# Editing a minibinder against a histidine kinase

The target is a histidine kinase from Gammaproteobacteria.

Target sequence: MRTQAATRVVELSAAPPIDPLRILASMSHDLQTPLTRMKLRAEAMADSIERNKLIADLEEMQHLVRQGIVYARSRHGADVTLRRIDLDACLQSLVSDYRDIGKAVTLFGRIGMPWVTCQHSLRRTLMNLIDNALKYAGAAELSVRRLPGNSISIAVADRGPGIPPEELAAVMQPFYRVSSCIAGISGAGLGLSIAQELTASLGGTLSLANREGGGLLAMLTLAACPASRATPARR

Starting binder: QKDEKIYLFIAKLFFKLFFKFYKVNGDKKDPKKLLKILRKYFKKRGYPELIYYLDYAEKNDKKFFFKFFR

Predicted starting complex, target first:
Amino acid sequence: MRTQAATRVVELSAAPPIDPLRILASMSHDLQTPLTRMKLRAEAMADSIERNKLIADLEEMQHLVRQGIVYARSRHGADVTLRRIDLDACLQSLVSDYRDIGKAVTLFGRIGMPWVTCQHSLRRTLMNLIDNALKYAGAAELSVRRLPGNSISIAVADRGPGIPPEELAAVMQPFYRVSSCIAGISGAGLGLSIAQELTASLGGTLSLANREGGGLLAMLTLAACPASRATPARR
Amino acid sequence: QKDEKIYLFIAKLFFKLFFKFYKVNGDKKDPKKLLKILRKYFKKRGYPELIYYLDYAEKNDKKFFFKFFR
């Protein structure tokens, strides 16, 4: 076995890695057909507890596929476009959207100035945190304030069960579920990990802490964007 | 490096999807059988990266798989 021939055989047999987003899209598409077929079959069943349970399970699988694509794309945050935005208005609009559908979300504070960030990614980051708070606690308390060093914090807090202190670091991992989690309430275990990946794409940090008196505090910290990273708008 | 974490994520995602798929069809598989089925599926699709990272996760993140044992 020649060294040069062995190297070429390895290179040929180890084809260049396929883009994992394309793999995920292809395999997700392969799952849609049988999931759709099973859902149609279940919808044709007579109304029963078993039927409704099956439909819920199939919808959960479809949701898991969609969230998985969101997570994978969030790690490709190279397409984050930074713009000067009215952050206070963005937060007020986000909170209003939740309140319009009957969700208990409040906002305190303001920064009183434009901020350079990606509105789409920021909005999605906060929605993942808010949805988590609503799911486990029924309410979400947003606050925003300026920090020293031209930074800001946006916090999402709740009055729910919090997270056992020994698990605070681990809950950022995809698919991690807190050991005391009630079955039926836990989703795919992706919300916090998506928020962390989106925060990283914004150049920020996301931290979690339990609140005194109960509940969880998720704090997003964003630093002022350096001039070299602020690209001209192309709208 | 980004690809590494994404491949690991996809391997875990499909393990969870296959677990639910068999459970819904009344044929709940224990995790060891499910890992074999999933490796064969990845091999058939030509995705050796996913096999590698599935094996990596089995060794290094046993908590993820442990919850499916019962």

All structures and binding outcomes here are computed predictions, with no laboratory measurement behind them.

## Phe14Arg

Problem: Would ordering Phe14Arg give us a better binder than the starting design?

Solution: No, a much worse one is predicted, so we keep the original. Binder Phe14 rests against target Leu24, Met27 and Leu31, whereas the arginine variant finds no reliable pose. Burying a charge among these nonpolar residues is probably costly.

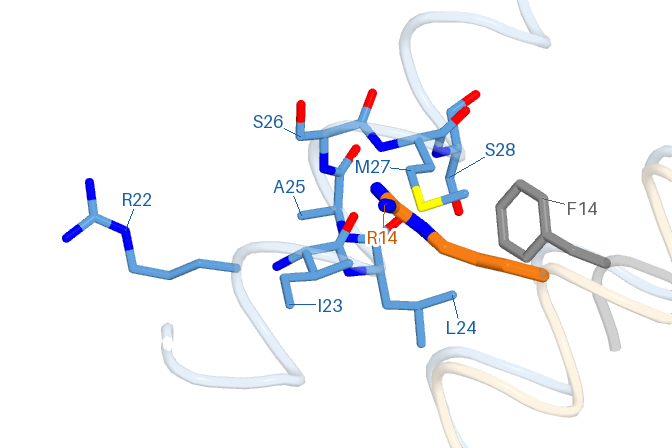
Phe14Arg laid onto the earlier pose near target Leu24 and Met27, with the old side chain gray, the new one orange and target residues blue. Each close-up shows one of several predicted models, with close polar atoms joined by dashes; the text goes by what most predictions agree on, which may be fewer bonds.

## Arg45Tyr and Phe64Tyr

Problem: Do Arg45Tyr and Phe64Tyr hold the target more firmly than the current lead?

Solution: No, far less firmly in the prediction, and both are dropped. Binder Arg45 hydrogen-bonds to target Ser26 and forms a salt bridge with Asp30, while binder Phe64 meets target Phe175. The variant has no dependable placement. Losing the charge pair may matter, but neither edit is isolated.

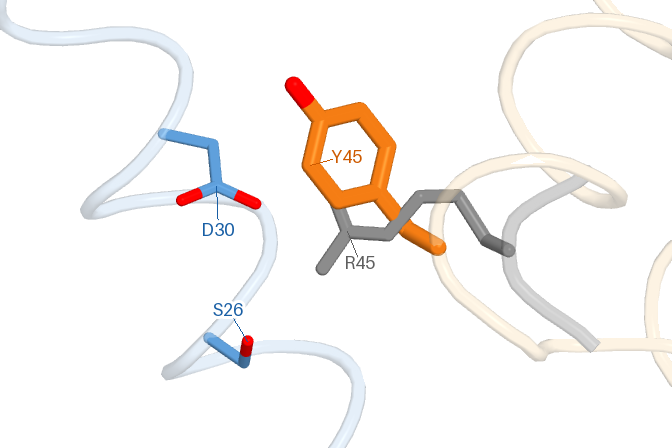
Arg45Tyr with target Ser26 and Asp30.

## Lys12Asp and Glu49Ser

Problem: How does binding shift, if at all, with Lys12Asp and Glu49Ser?

Solution: Predicted binding falls sharply, so the lead stands. Binder Lys12 lies against target Phe175, and binder Glu49 grazes target Pro16, Pro17 and Ile18. No convincing pose remains. Aspartate lacks lysine's long carbon stem for covering a ring, though either edit could be responsible.

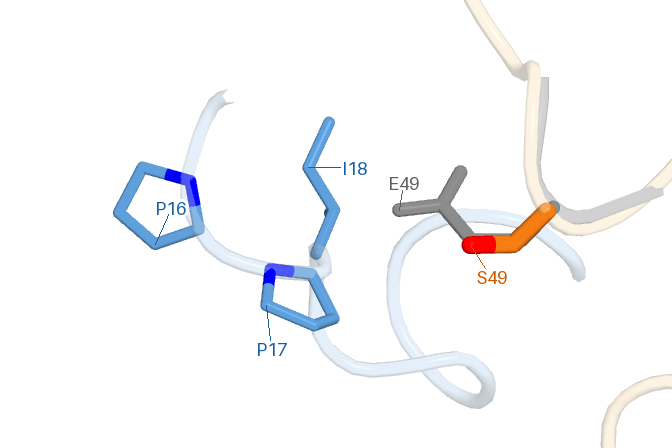
Glu49Ser laid onto the earlier pose beside target Pro16, Pro17 and Ile18.

## Lys5Glu and Tyr53Gln

Problem: What follows for target engagement from Lys5Glu and Tyr53Gln?

Solution: Much stronger engagement is predicted, and this variant becomes the current lead. Binder Lys5 puts a positive charge beside target Arg75, and glutamate turns that repulsion into a salt bridge. Binder Gln53 hydrogen-bonds to the backbone of target Ala6, where tyrosine made no lasting contact. Both changes plausibly help, and we cannot divide the credit.

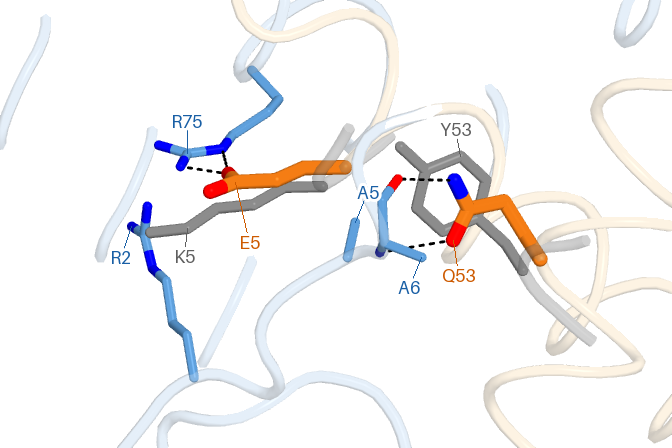
Lys5Glu and Tyr53Gln with target Arg75 and Ala6.

## Ile10Phe

Problem: What does Ile10Phe do to binding?

Solution: It severely impairs modelled binding and is discarded. Binder Ile10 fits against target Pro20 and Leu24, while phenylalanine meets Leu24, Met27 and Ala72. The pose moves, and binder Asp3 and Tyr7 lose target Pro20. The ring seems too bulky here.

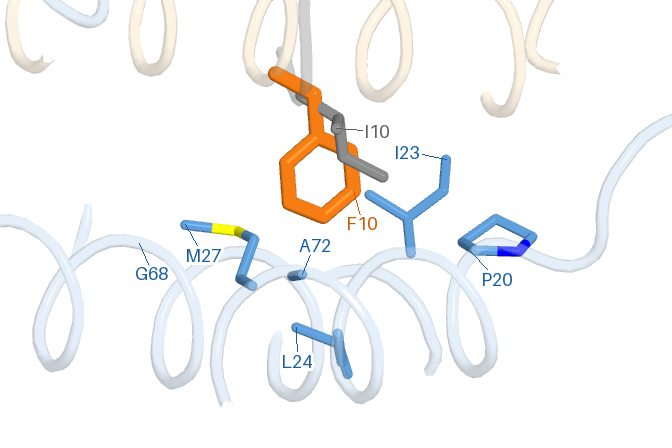
Ile10Phe among target Pro20, Leu24, Met27 and Ala72.

## Lys20Tyr

Problem: Would ordering Lys20Tyr improve on what we have?

Solution: No, we expect a much worse binder and keep the lead. Tyrosine retains binder Lys20's packing against target Glu60 and Met61 and adds Leu64, but gives up the salt bridge to Glu60. The extra packing apparently cannot replace that charge pair.

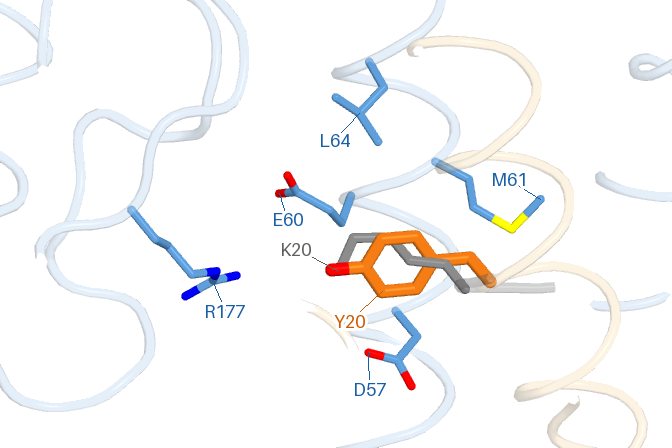
Lys20Tyr with target Glu60, Met61 and Leu64.

## Glu4Tyr

Problem: Is the target bound more firmly with Glu4Tyr?

Solution: No, predicted binding is far looser, and the edit is dropped. Binder Glu4 only brushes target Ala5, Ala6 and Arg8, and tyrosine only brushes Thr3 and Ala6. Elsewhere contacts rearrange, with binder Phe14 losing target Leu31. These changes do not clearly explain so large a fall.

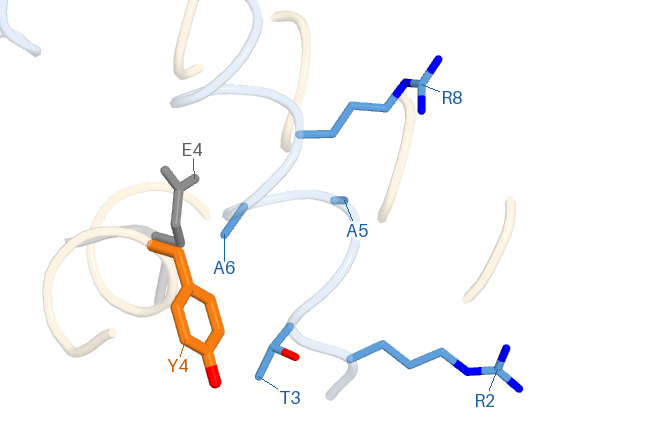
Glu4Tyr near target Thr3, Ala5, Ala6 and Arg8.

## Leu13Phe and Glu49Arg

Problem: Which way, if any, do Leu13Phe and Glu49Arg move binding?

Solution: Steeply downward in the model, so neither is kept. Binder Leu13 nestles against target Leu64 and Phe175, and binder Glu49 skims target Arg8 and Pro17. The variant cannot be placed reliably. Crowding at 13 or like charges meeting at 49 could each explain this.

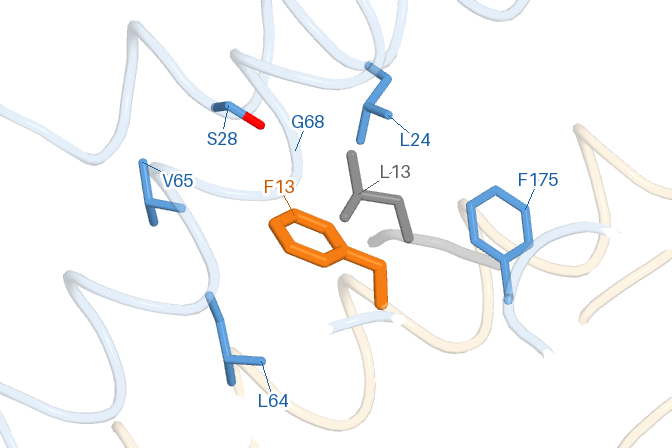
Leu13Phe among target Leu24, Leu64, Val65 and Phe175.

## Phe14Tyr and Arg45Thr

Problem: What should we expect for engagement from Phe14Tyr and Arg45Thr?

Solution: Probably much weaker engagement, so the lead stays. The binder adopts a different pose. Its position 14 leaves target Met27 and Leu31 and merely grazes Met61, while its position 45 trades bonds to target Ser26 and Asp30 for packing on Ile23. The added hydroxyl and the lost charge are both suspects.

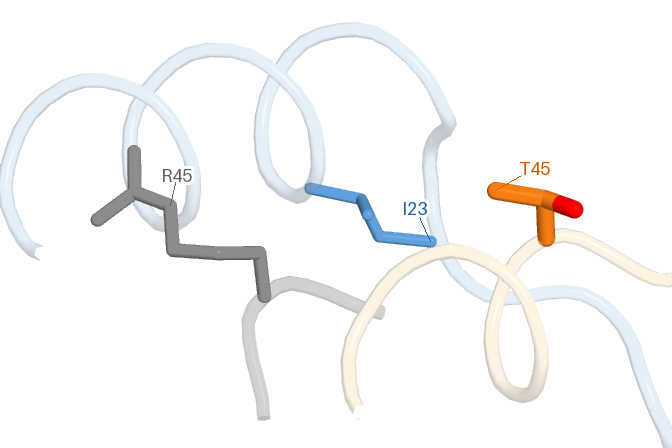
Arg45Thr near target Ile23, with the old binder laid onto the new pose.

## Arg45His

Problem: How does Arg45His affect binding?

Solution: It impairs predicted binding and is set aside. Binder Arg45's bonds to target Ser26 and Asp30 give way to a faint touch on Asp30. Histidine is shorter and mostly neutral, so this single edit suggests that reach and charge matter, consistent with the tyrosine and threonine variants.

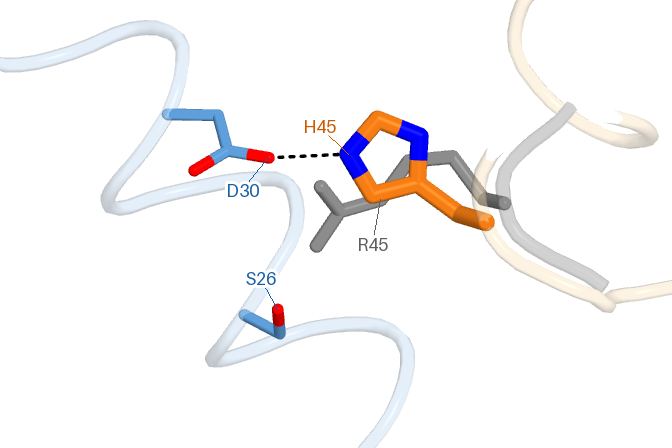
Arg45His with target Ser26 and Asp30.

## Asp61Ser

Problem: Would Asp61Ser be a better binder to order?

Solution: No, it is predicted to be worse, and we retain aspartate. Neither side chain at this binder loop position contacts the target consistently. Binder Lys16 loses target Ala188, but the cause of the decline is unclear.

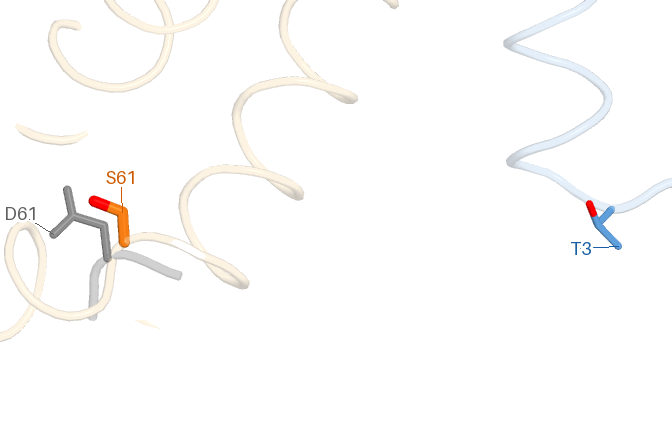
Asp61Ser with target Thr3.

## Asn25Asp

Problem: Does Asn25Asp give a firmer hold than the current lead?

Solution: No, the computed hold is much weaker, so the lead stands. Binder Asn25 grazes target Met38, and aspartate loses that touch. Binder Val24 also leaves target Asp57, although binder Lys20 gains a salt bridge there. Added negative charge may be unwelcome near this acidic stretch, but that is tentative.

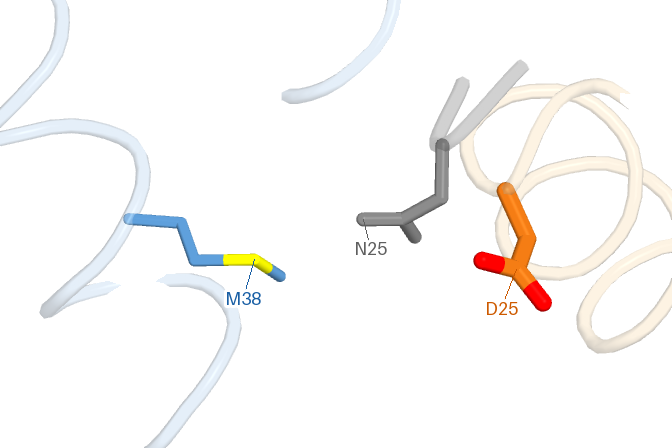
Asn25Asp near target Met38.

## Tyr41Lys

Problem: Does binding shift with Tyr41Lys, and in which direction?

Solution: Predicted binding shifts upward, making this the current lead. Binder Tyr41 packs against target Met27 and hydrogen-bonds to Asp30, yet lysine makes no persistent contact. Binder Phe14 meanwhile exchanges target Leu31 for Leu24. Longer-range attraction to Asp30 might help, but the contacts alone do not explain the gain.

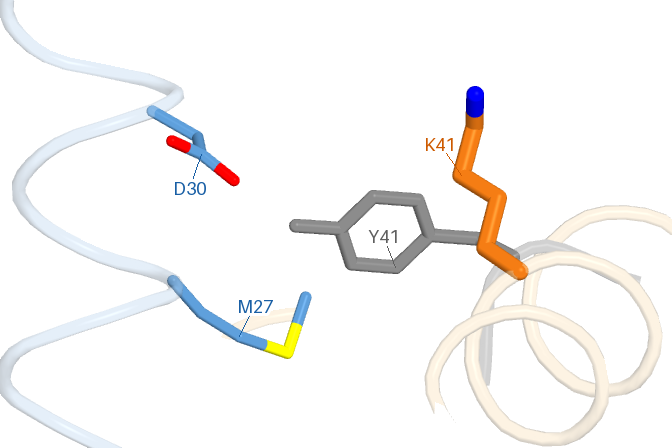
Tyr41Lys with target Met27 and Asp30.

## Ile10Ala and Phe18Asn

Problem: What consequence do Ile10Ala and Phe18Asn have for engagement?

Solution: Probably far weaker engagement, and both are dropped. Binder Ile10's packing on target Pro20 and Leu24 dwindles to a light touch on Leu24, and binder position 18 loses its marginal contact with target Met27. Alanine may leave a gap where phenylalanine seemed too large, though Phe18Asn could also contribute.

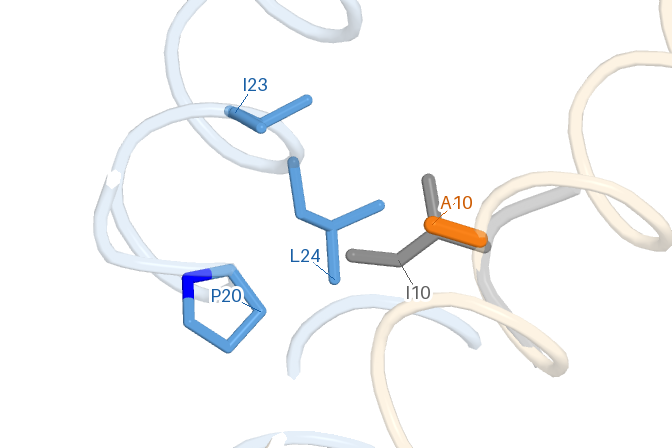
Ile10Ala with target Pro20, Ile23 and Leu24.

## Lys67Asn

Problem: What effect does Lys67Asn have on binding?

Solution: It leaves predicted binding about the same, and we keep lysine. Binder Lys67 has no stable target contact in the current lead, nor does asparagine, so there is probably little to gain or lose.

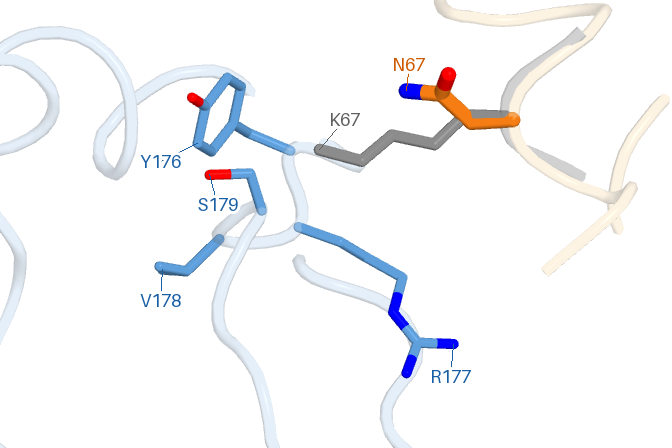
Lys67Asn near target Tyr176, Arg177, Val178 and Ser179.

## Phe14His

Problem: Would ordering Phe14His get us a better binder?

Solution: No, a worse one is predicted, so phenylalanine stays. Binder Phe14 covers target Leu24, Met27 and Ser28, whereas histidine keeps only Met27. Together with the arginine and tyrosine variants, this suggests that the patch prefers a wholly nonpolar side chain.

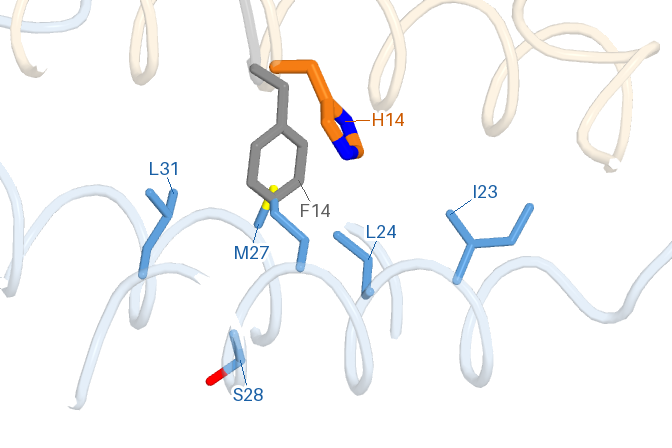
Phe14His with target Leu24, Met27 and Ser28.

## Lys16Ile

Problem: Does Lys16Ile leave the target more firmly bound?

Solution: Yes, more firmly in the prediction, and it becomes the current lead. Binder Lys16 touches target Leu64 and Phe175 but sits near the positive Arg177. Isoleucine loses Leu64, keeps Phe175 and removes the like-charge encounter, which probably accounts for the gain.

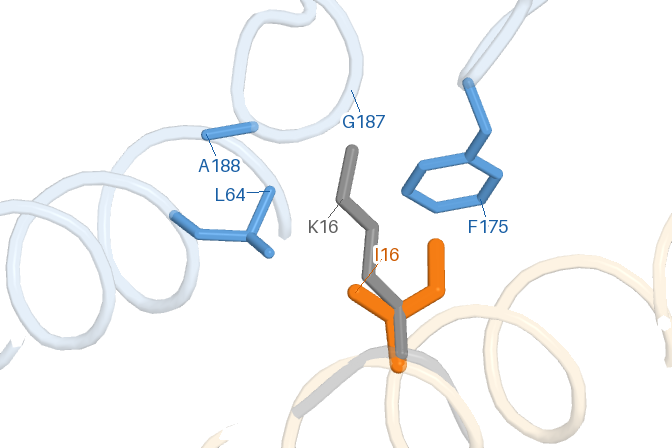
Lys16Ile with target Leu64, Phe175 and Ala188.

## Phe14Arg and Tyr47Ile

Problem: How, if at all, do Phe14Arg and Tyr47Ile shift binding?

Solution: Far downward in the model, leaving the lead in place. Binder Phe14 covers target Leu24, Met27 and Ser28, while binder Tyr47 packs against target Ile18, Ile23 and Met27 and hydrogen-bonds to Ser26. No trustworthy pose survives. Phe14Arg had this effect alone, so we learn little about Tyr47Ile.

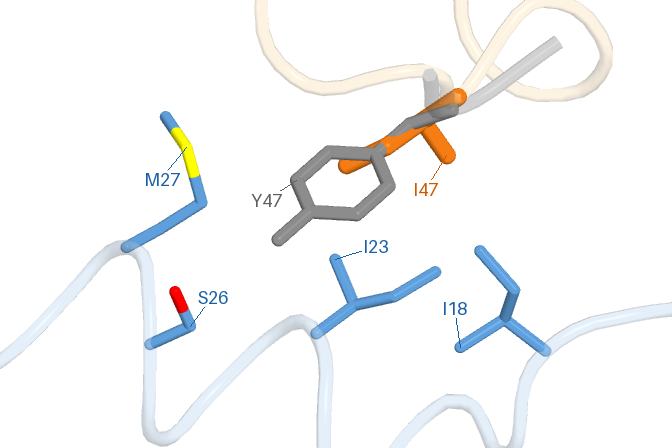
Tyr47Ile laid onto the earlier pose beside target Ile18, Ile23, Ser26 and Met27.

## What the predictions favor

The best design carries Lys5Glu, Lys16Ile, Tyr41Lys and Tyr53Gln. It has a confidently modelled interface and is predicted to bind far better than the start.

Final binder: QKDEEIYLFIAKLFFILFFKFYKVNGDKKDPKKLLKILRKKFKKRGYPELIYQLDYAEKNDKKFFFKFFR

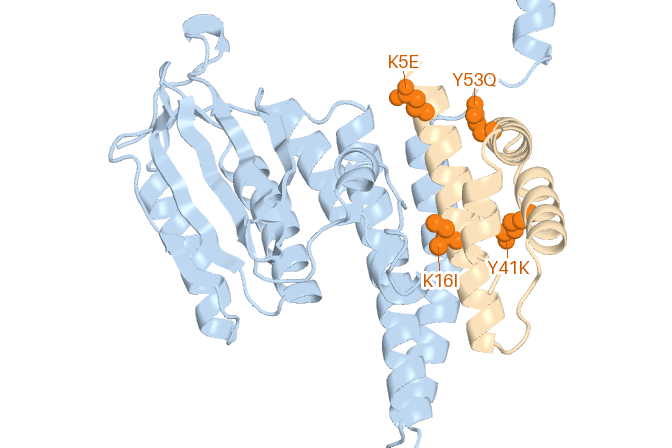
The whole final complex, with the target pale blue, the binder pale orange and side chains that differ from the start as orange spheres.

The predictions favor a well-fitted nonpolar face on the binder's first helix. Binder Ile10 suits target Pro20 and Leu24, and binder Phe14 suits target Leu24 and Met27. Binder Phe9, Leu13 and Ile16 gather around target Phe175. Binder Leu17 and Phe21 cover target Leu31 and Met61, although they, like Phe9, were never varied.

Around that face, complementary charges are favored: binder Glu5 with target Arg75, binder Lys20 with target Glu60, and binder Arg45 with target Asp30 and the polar Ser26. Lysine is also preferred to tyrosine at binder position 41, for uncertain reasons.

The predictions argue against polar groups at binder position 14, resizing position 10, giving up salt bridges, and placing positive charges beside target Arg75 or Arg177. Even binder positions with little contact, such as 4, 25 and 61, cannot be assumed free to change.